Nanobody substitutions against a DUF3630 family protein

Target, a DUF3630 family protein from Colwelliaceae (possibly one domain of it): MNQAILFNDDFQYIDAQSCWCFTGMLSGARITIYIQAPKRDITDALKFELEELIEDYLEDEEPDEDNIIRLTI

Starting binder, a nanobody (VHH), numbered sequentially like the target: EVQLLESGGGLVQAGDSLRLSCAASGRTRSIVSMGWFRQAPGKEREFVAAITFIFGTLYYADSVKGRFTISRDNAKNTVYLQMNSLKPEDTAIYYCAAGTVHNSGGVRTEEDLDYWGQGTQVTVSS

Co-folded model of the target and the binder:
């Protein structure tokens, strides 16, 4: 049985930390994702790219013990 | 799992241009950046240029700014390095490198990159 993350479409950019932040549900747990990256206008294309990145990450990795994923790209 | 194949190296004269290509194959979906490093005889490998895939951010070493241009063919997982106004000091083995989502870091140091090509020689005669 494949466990897929379900994203909450709550993308935001946190200027103080220079990162994107969004969440999803994985196996009943809320996962918080931080991605250190440049600020851009938020578009559907960008959202899909970041979501696809996280889906690929989760094929071989797991969130940390606090249910957080932190990436720099 | 990812193979990088450089091409386009050669012997040219100072002032000439040369275009390097790097094709990625294998498990390429995890690649988030690609770039170029170079190593001259007797020197440490140094950063040249990089491009990130999602944001398209371009990075250049100061020594090549204005002369070298990195670009990417989105359809082929291929990056190019256009090297104009070549100088004897640009003589080196040029290595393609790729960073993946699993090693979330920068693009400028060897530790930031997960995969490396075998290199292609560029020789610029005076």
């Amino acid at each position: 049985m494949n466990q897929a993350i379900l994203f909450n479409d709550d993308f935001q950019y946190i200027d103080a930390q220079s990162c994107w932040c969004f969440t999803g549900m994985l196996s009943g747990a809320r996962i918080t994702i931080y991605i250190q990256a440049p600020k851009r206008d938020i578009t559907d294309a960008l959202k899909f790219e970041l979501e696809e990145l996280i889906e690929d990450y989760l094929e071989d990795e797991e969130p940390d013990e606090d249910n957080i994923i932190r990436l720099t790209i | 799992e990812v193979q990088l194949l450089e091409s386009g190296g050669g012997l040219v004269q100072a002032g000439d241009s040369l275009r390097l290509s790097c094709a990625a194959s294998g498990r390429t979906r995890s690649i988030v950046s690609m770039g170029w490093f170079r190593q001259a005889p007797g020197k440490e490998r140094e950063f040249v240029a990089a491009i990130t895939f999602i944001f398209g951010t371009l990075y250049y070493a100061d020594s090549v700014k204005g002369r070298f241009t990195i670009s990417r063919d989105n359809a082929k997982n291929t990056v190019y390095l256009q090297m104009n106004s070549l100088k004897p000091e640009d003589t080196a083995i040029y290595y393609c490198a790729a960073g993946t989502v699993h090693n979330s870091g920068g693009v400028r140091t060897e530790e930031d990159l997960d995969y490396w090509g075998q290199g292609t020689q560029v020789t610029v005669s005076s």

All structures and effects on binding were obtained by computation, and none was measured experimentally.

Design 1. With p.His102Arg and p.Ser104Asn in CDR3, the binder was predicted to underperform the baseline, the starting nanobody. His102 had packed against target Tyr57 and hydrogen-bonded to target Glu61, whereas Arg102 only grazed target Leu71. Ser104 had rested on that leucine, but Asn104 just brushed target Thr72. Binder Ile54 also lost its packing on target Glu49. Trading settled contacts for marginal ones probably explained the decline.

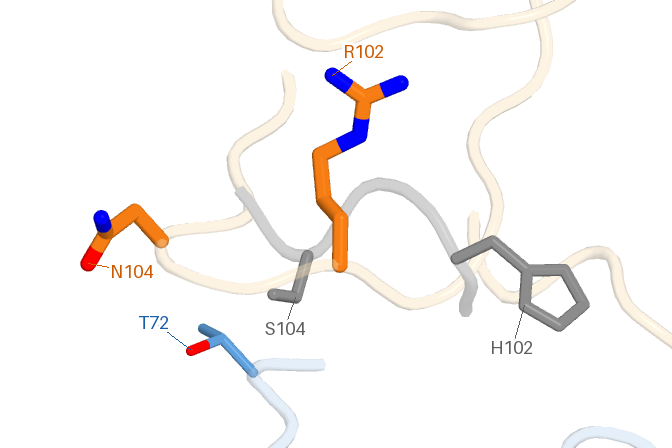
p.His102Arg and p.Ser104Asn near target Thr72, with the old binder laid onto the new pose (old side chains gray, new ones orange, target residues blue). Each close-up shows one of several predicted models, with close polar atoms joined by dashes; a bond that most other predictions lack is treated as absent in the text.

Design 2. Following p.Gly99Arg and p.Val101Pro in CDR3, the modelled complex showed severely impaired binding. Gly99 had made no stable target contact, while Val101 had packed on the hydrophobic target residues Leu53, Tyr57 and Leu71. The variant could not be placed reliably. Replacing glycine and introducing proline both restrict a backbone, so either might have reshaped the loop.

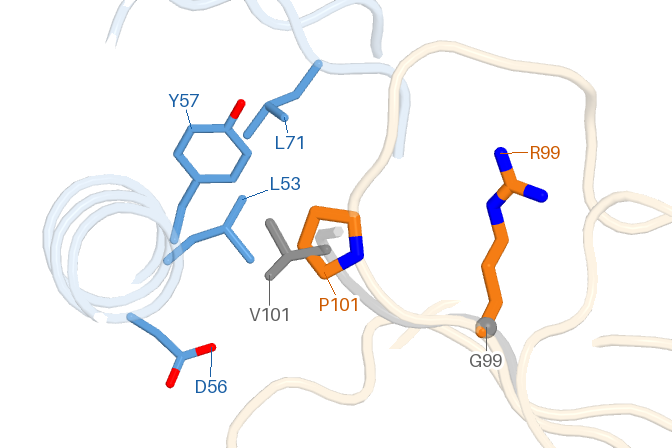
p.Val101Pro and p.Gly99Arg laid onto the earlier pose, with target Leu53, Asp56, Tyr57 and Leu71.

Design 3. The computed consequence of p.Arg29Lys in CDR1 and p.Val101Pro was weakened binding. Arg29 had formed salt bridges with target Asp56 and Glu59; Lys29 still packed on Asp56 but bridged only to Glu59. Pro101 kept target Leu71 and let go of Leu53 and Tyr57. The pose shifted, taking binder Phe55 off target Trp20 and binder His102 off target Tyr57, so reduced hydrophobic packing was a likely cost.

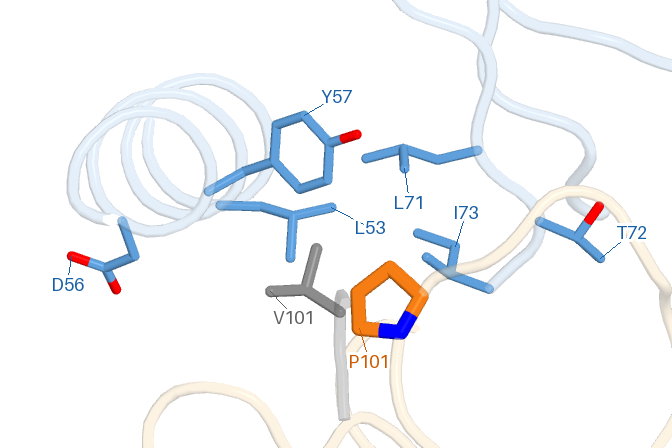
p.Val101Pro with target Leu53, Tyr57, Leu71 and neighbouring residues.

Design 4. Together, p.His102Asn and p.Ser104Asp left the predicted hold on the target far looser than the baseline's. No dependable pose emerged to replace the contacts of His102 with target Tyr57 and Glu61, or of Ser104 with target Leu71. Asparagine lacks histidine's ring, and aspartate added negative charge against an acidic target; either could have contributed.

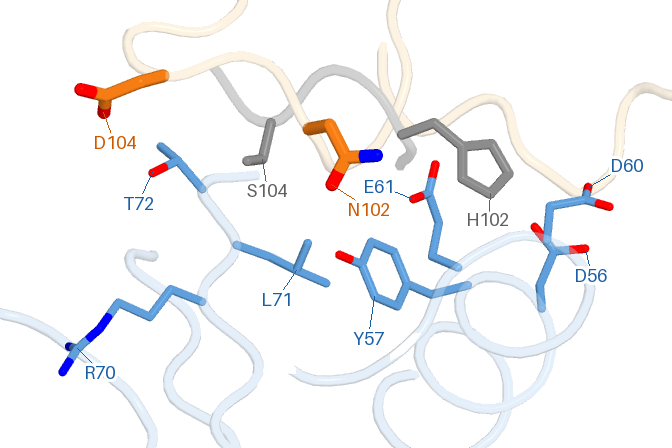
p.His102Asn and p.Ser104Asp laid onto the earlier pose, with target residues including Tyr57, Glu61 and Leu71.

Design 5. Carrying p.Arg29Lys and the CDR3 substitution p.Gly105Ser, the binder appeared in the model to roughly match the baseline. It sat differently, however. Lys29 had no lasting contact in place of the arginine's salt bridges to target Asp56 and Glu59. Gly105 had skimmed target Thr72, whereas Ser105 packed against target Phe48. The alternative pose offered no clear gain, and the starting nanobody remained the baseline.

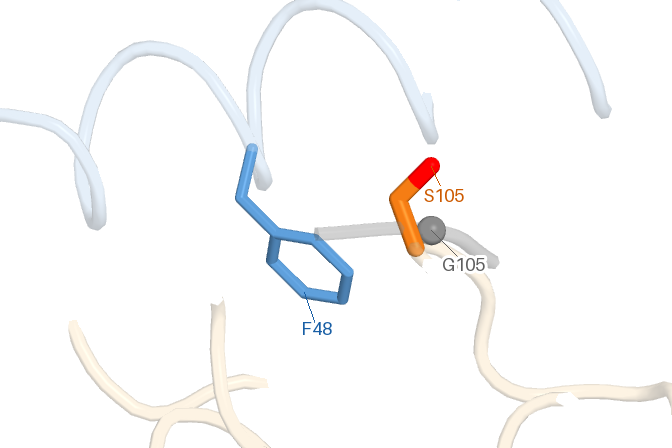
p.Gly105Ser beside target Phe48, with the old binder laid onto the new pose.

Design 6. After p.Arg27Asn in CDR1 and p.Ile54His in CDR2, predicted binding fell sharply. Arg27 had formed a salt bridge with target Asp60, and Ile54 had lain against the target's helical Glu49 and Leu53. The variant had no credible pose. Neutral asparagine could not supply the salt bridge, and polar histidine may have suited the leucine poorly, but these effects were not separated.

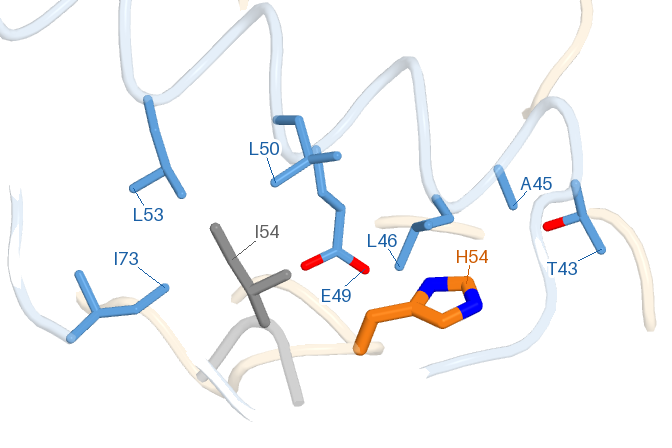
p.Ile54His with target residues including Leu46, Glu49, Leu50 and Leu53.

Design 7. Combining p.Val101Pro, p.His102Arg and p.Ser104Asn strengthened predicted binding, and this design became the baseline. Pro101 packed on target Leu53 and Leu71, though not on Tyr57 as valine had. Arg102 gave up the histidine's contacts with target Tyr57 and Glu61 for a backbone-to-backbone hydrogen bond with target Thr72. Asn104 left target Leu71 and lightly touched Thr72. Only the proline distinguished this design from design 1, so it helped in this setting, although designs 2 and 3 had lost ground with it. Its rigid ring may have positioned the backbone for pairing when these particular neighbours followed.

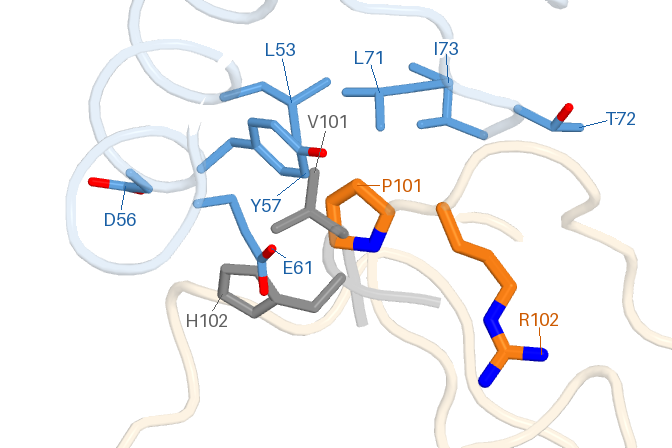
p.Val101Pro and p.His102Arg with target residues including Leu53, Tyr57, Leu71 and Thr72.

Design 8. Adding p.Gly99Arg and p.Gly105Ser made the modelled grip much looser than that of the new baseline. Gly99 had not steadily engaged the target, and Gly105 had only grazed target Thr72, yet the variant found no reliable pose. Lost contacts therefore explained little. Since Ser105 had been tolerated in design 5, suspicion fell on the bulky arginine at position 99.

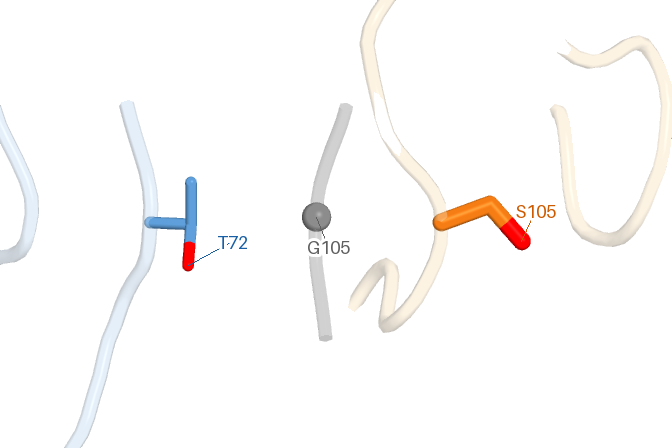
p.Gly105Ser laid onto the earlier pose, near target Thr72.

Design 9. With p.Gly99Arg, p.Gly105Ser and p.Thr109Arg, all in CDR3, the binder was expected to underperform the baseline by a wide margin. In a different pose, Arg99 brushed target Phe48, where glycine had made no stable contact. Ser105 moved from target Thr72 to glancing contacts with Phe48, Glu52 and Glu55. Position 109 stayed unengaged. Neither new arginine found a salt bridge despite the target's abundant acidic residues.

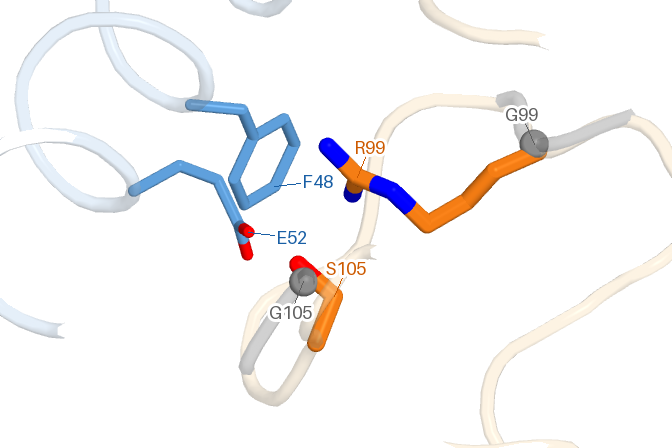
p.Gly105Ser and p.Gly99Arg with target Phe48 and Glu52, the old binder laid onto the new pose.

Design 10. Following p.Arg29Lys, p.Gly99Arg and p.Gly105Ser, the complex showed impaired binding in the prediction. The pose again differed. Lys29 lost the arginine's salt bridge to target Asp56, Ser105 lost the glycine's slight contact with target Thr72, and the previously unengaged position 99 packed on target Phe48. Every design containing Arg99 had fallen behind, suggesting that the loop needed glycine's small size or flexibility there, although that substitution was never tested alone.

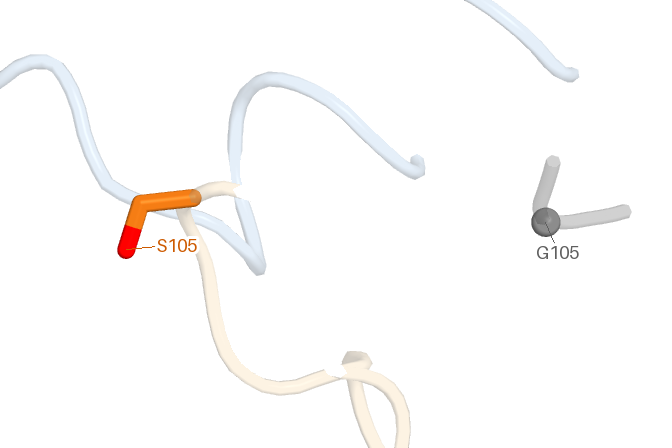
p.Gly105Ser with the old binder laid onto the new pose and no target residue near enough to be drawn.

Design 11. The modelled consequence of p.Gly105Ser and p.Gly106Asp in CDR3 was stronger binding, and both were carried into the baseline. Ser105 skimmed target Thr72 just as glycine had, and neither Gly106 nor Asp106 held a steady target contact. The contacts did not explain the gain. Replacing adjacent glycines might have reduced the loop's flexibility in a useful conformation.

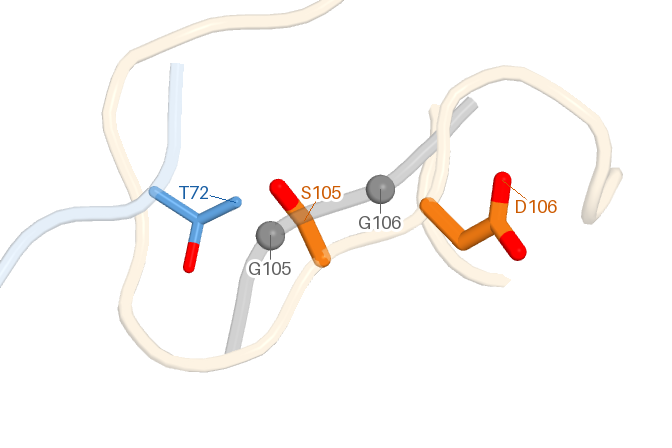
p.Gly105Ser and p.Gly106Asp near target Thr72.

Design 12. Introducing p.Arg27Tyr, p.Asn104Pro and p.Ser105Asp left the computed hold far looser, with no trustworthy pose. In the updated baseline, Arg27 had formed salt bridges with target Glu59 and Asp60, Asn104 had made a hydrogen bond involving the backbone to target Thr72, and Ser105 had grazed that threonine. Tyrosine removed a positive charge, proline removed a backbone hydrogen-bond donor, and aspartate added negative charge. Any of these could have mattered.

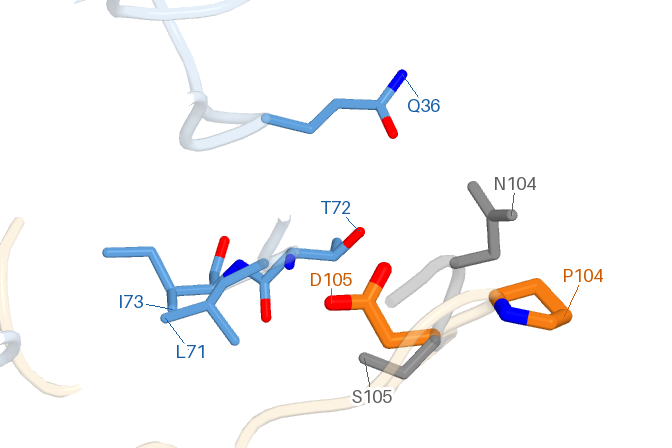
p.Ser105Asp and p.Asn104Pro laid onto the earlier pose, with target Gln36, Leu71, Thr72 and Ile73.

Design 13. With the reversion p.Pro101Val and p.Arg102Phe in place, the binder was predicted to fall far short of the baseline. Pro101 had packed on target Leu53 and Leu71, while Arg102 had paired its backbone with that of target Thr72. No convincing pose remained. Phenylalanine could in principle make the same backbone bond, so a change in loop shape or side-chain fit seemed plausible, consistent with the benefit of proline beside Arg102 in design 7.

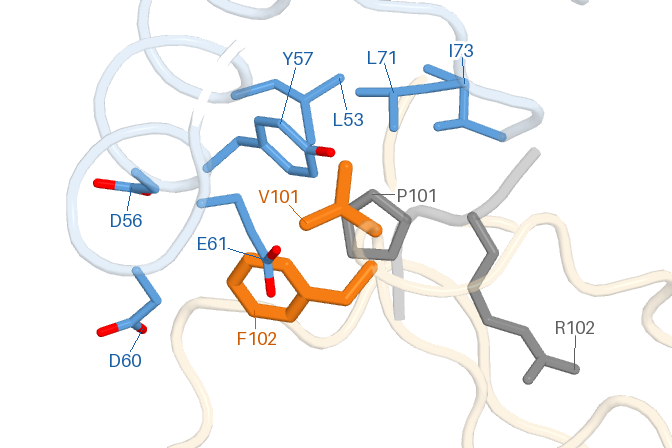
p.Pro101Val and p.Arg102Phe laid onto the earlier pose, with target residues including Leu53, Tyr57 and Leu71.

Design 14. Following p.Phe55Ala in CDR2 and p.Asn104His, modelled binding was greatly impaired and the pose became uncertain. Phe55 had nestled among target Trp20, Ala37, Pro38, Arg40, Leu46 and Ile73, with a backbone hydrogen bond to Arg40. Alanine's methyl group could hardly fill that largely hydrophobic pocket. This was the likelier cause, though His104 might also have disturbed the hydrogen bond between Asn104 and target Thr72.

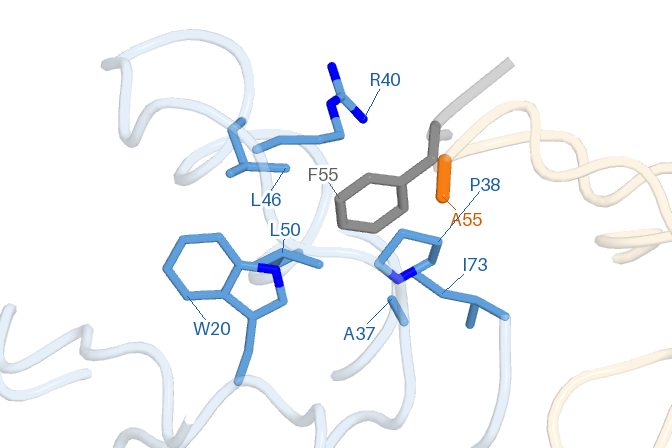
p.Phe55Ala with target Trp20, Ala37, Pro38, Arg40, Leu46, Leu50 and Ile73.

Design 15. The predicted consequence of p.Arg27Gly and the reversion p.Asn104Ser was greatly weakened binding, without a reliable pose. Glycine could not reproduce the salt bridges from Arg27 to target Glu59 and Asp60, and serine may have altered how position 104 met target Thr72. Every replacement of Arg27 had removed its charge and fared badly, but each had come with other substitutions.

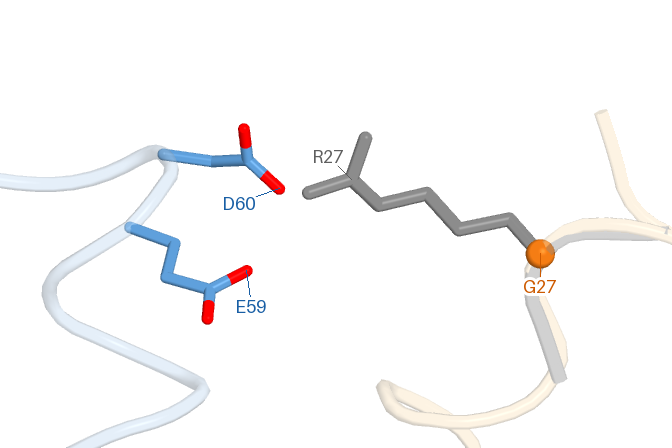
p.Arg27Gly laid onto the earlier pose, with target Glu59 and Asp60.

Design 16. The pair p.Arg29Lys and p.Phe53Leu, the latter in CDR2, left the predicted hold tighter, and both entered the baseline. Arg29 had packed on target Asp56 and bridged to Glu59, whereas Lys29 made no stable contact. Binder Phe53 had been unengaged, and its leucine replacement just reached target Ile73. Elsewhere, binder Thr52 gained packing on target Thr72 and Ile73 and a hydrogen bond to the Ile73 backbone. Binder Arg27 lost its salt bridge to target Asp60, and binder Ile54 left target Glu49 and Leu53. Closer engagement of CDR2 with the end of the target chain apparently outweighed these losses, though neither substitution could be credited alone.

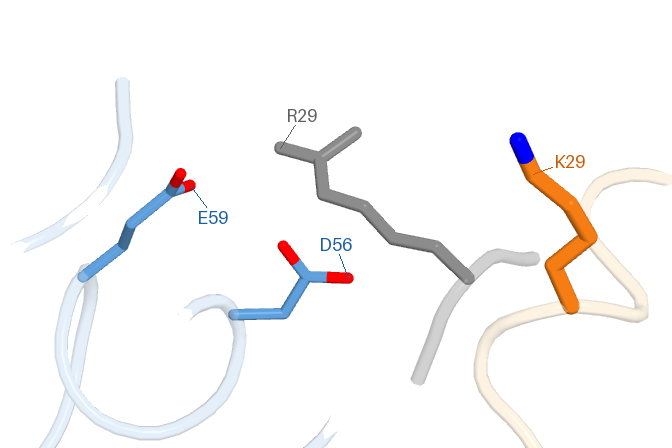
p.Arg29Lys with target Asp56 and Glu59.

Design 17. With p.Arg102Phe and p.Thr109Asn, the binder appeared in the prediction to bind far less well than the baseline. Arg102 had by then only lightly touched target Tyr57, Arg70 and Leu71, and Thr109 had no steady contact, so the contacts did not account for the lack of a dependable pose. Phe102 had also featured in design 13, hinting that a large hydrophobic ring suited this position poorly.

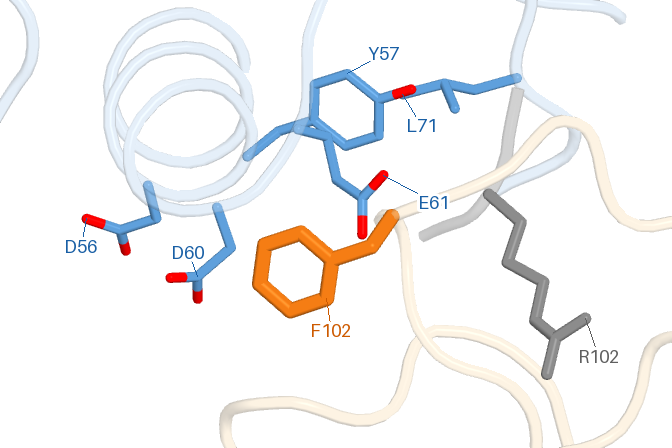
p.Arg102Phe laid onto the earlier pose, with target Asp56, Tyr57, Asp60, Glu61 and Leu71.

Design 16 was the best overall, with a confidently modelled interface and far better predicted binding than the starting nanobody. It carried p.Arg29Lys, p.Phe53Leu, p.Val101Pro, p.His102Arg, p.Ser104Asn, p.Gly105Ser and p.Gly106Asp.

Final sequence: EVQLLESGGGLVQAGDSLRLSCAASGRTKSIVSMGWFRQAPGKEREFVAAITLIFGTLYYADSVKGRFTISRDNAKNTVYLQMNSLKPEDTAIYYCAAGTPRNNSDVRTEEDLDYWGQGTQVTVSS

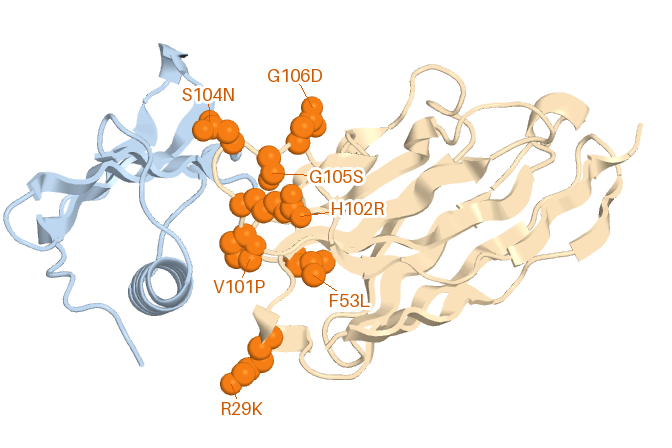
The whole final complex, with the target pale blue, the binder pale orange and the side chains that differ from the start as orange spheres.

The predictions favored hydrophobic packing combined with hydrogen bonds to the target's backbone. In CDR2, they favored a large aromatic residue at binder position 55, where phenylalanine packed against target Trp20, Ile35, Ala37, Arg40, Leu46, Leu50 and Ile73 and paired its backbone with Ile73. Binder Val32, Thr52 and Ile54 also gathered around that terminal isoleucine, with Thr52 supplying a hydrogen bond. Binder Thr57 covered target Pro38, and binder Tyr59 covered target Thr72.

In CDR3, the models favored a compact nonpolar residue at position 101 against target Leu53, Tyr57 and Leu71, preferably proline when Arg102 and Asn104 followed. Small polar residues then met the target's strand. Binder Asn103 hydrogen-bonded to the backbone of target Ile68 and Arg70, packed on Ile69 and made a backbone hydrogen bond to target Tyr57, while binder Asn104 paired its backbone with target Arg70. Binder Ser105 and Asp106 were favored together, possibly for loop shape.

The predictions argued against arginine at binder position 99, phenylalanine at 102, alanine at 55 and uncharged replacements of Arg27, although all were tested only in combinations. Extra positive charge did not in itself improve modelled binding to this acidic target, and the best design gave up CDR1 salt bridges while fitting more closely around target Thr72 and Ile73.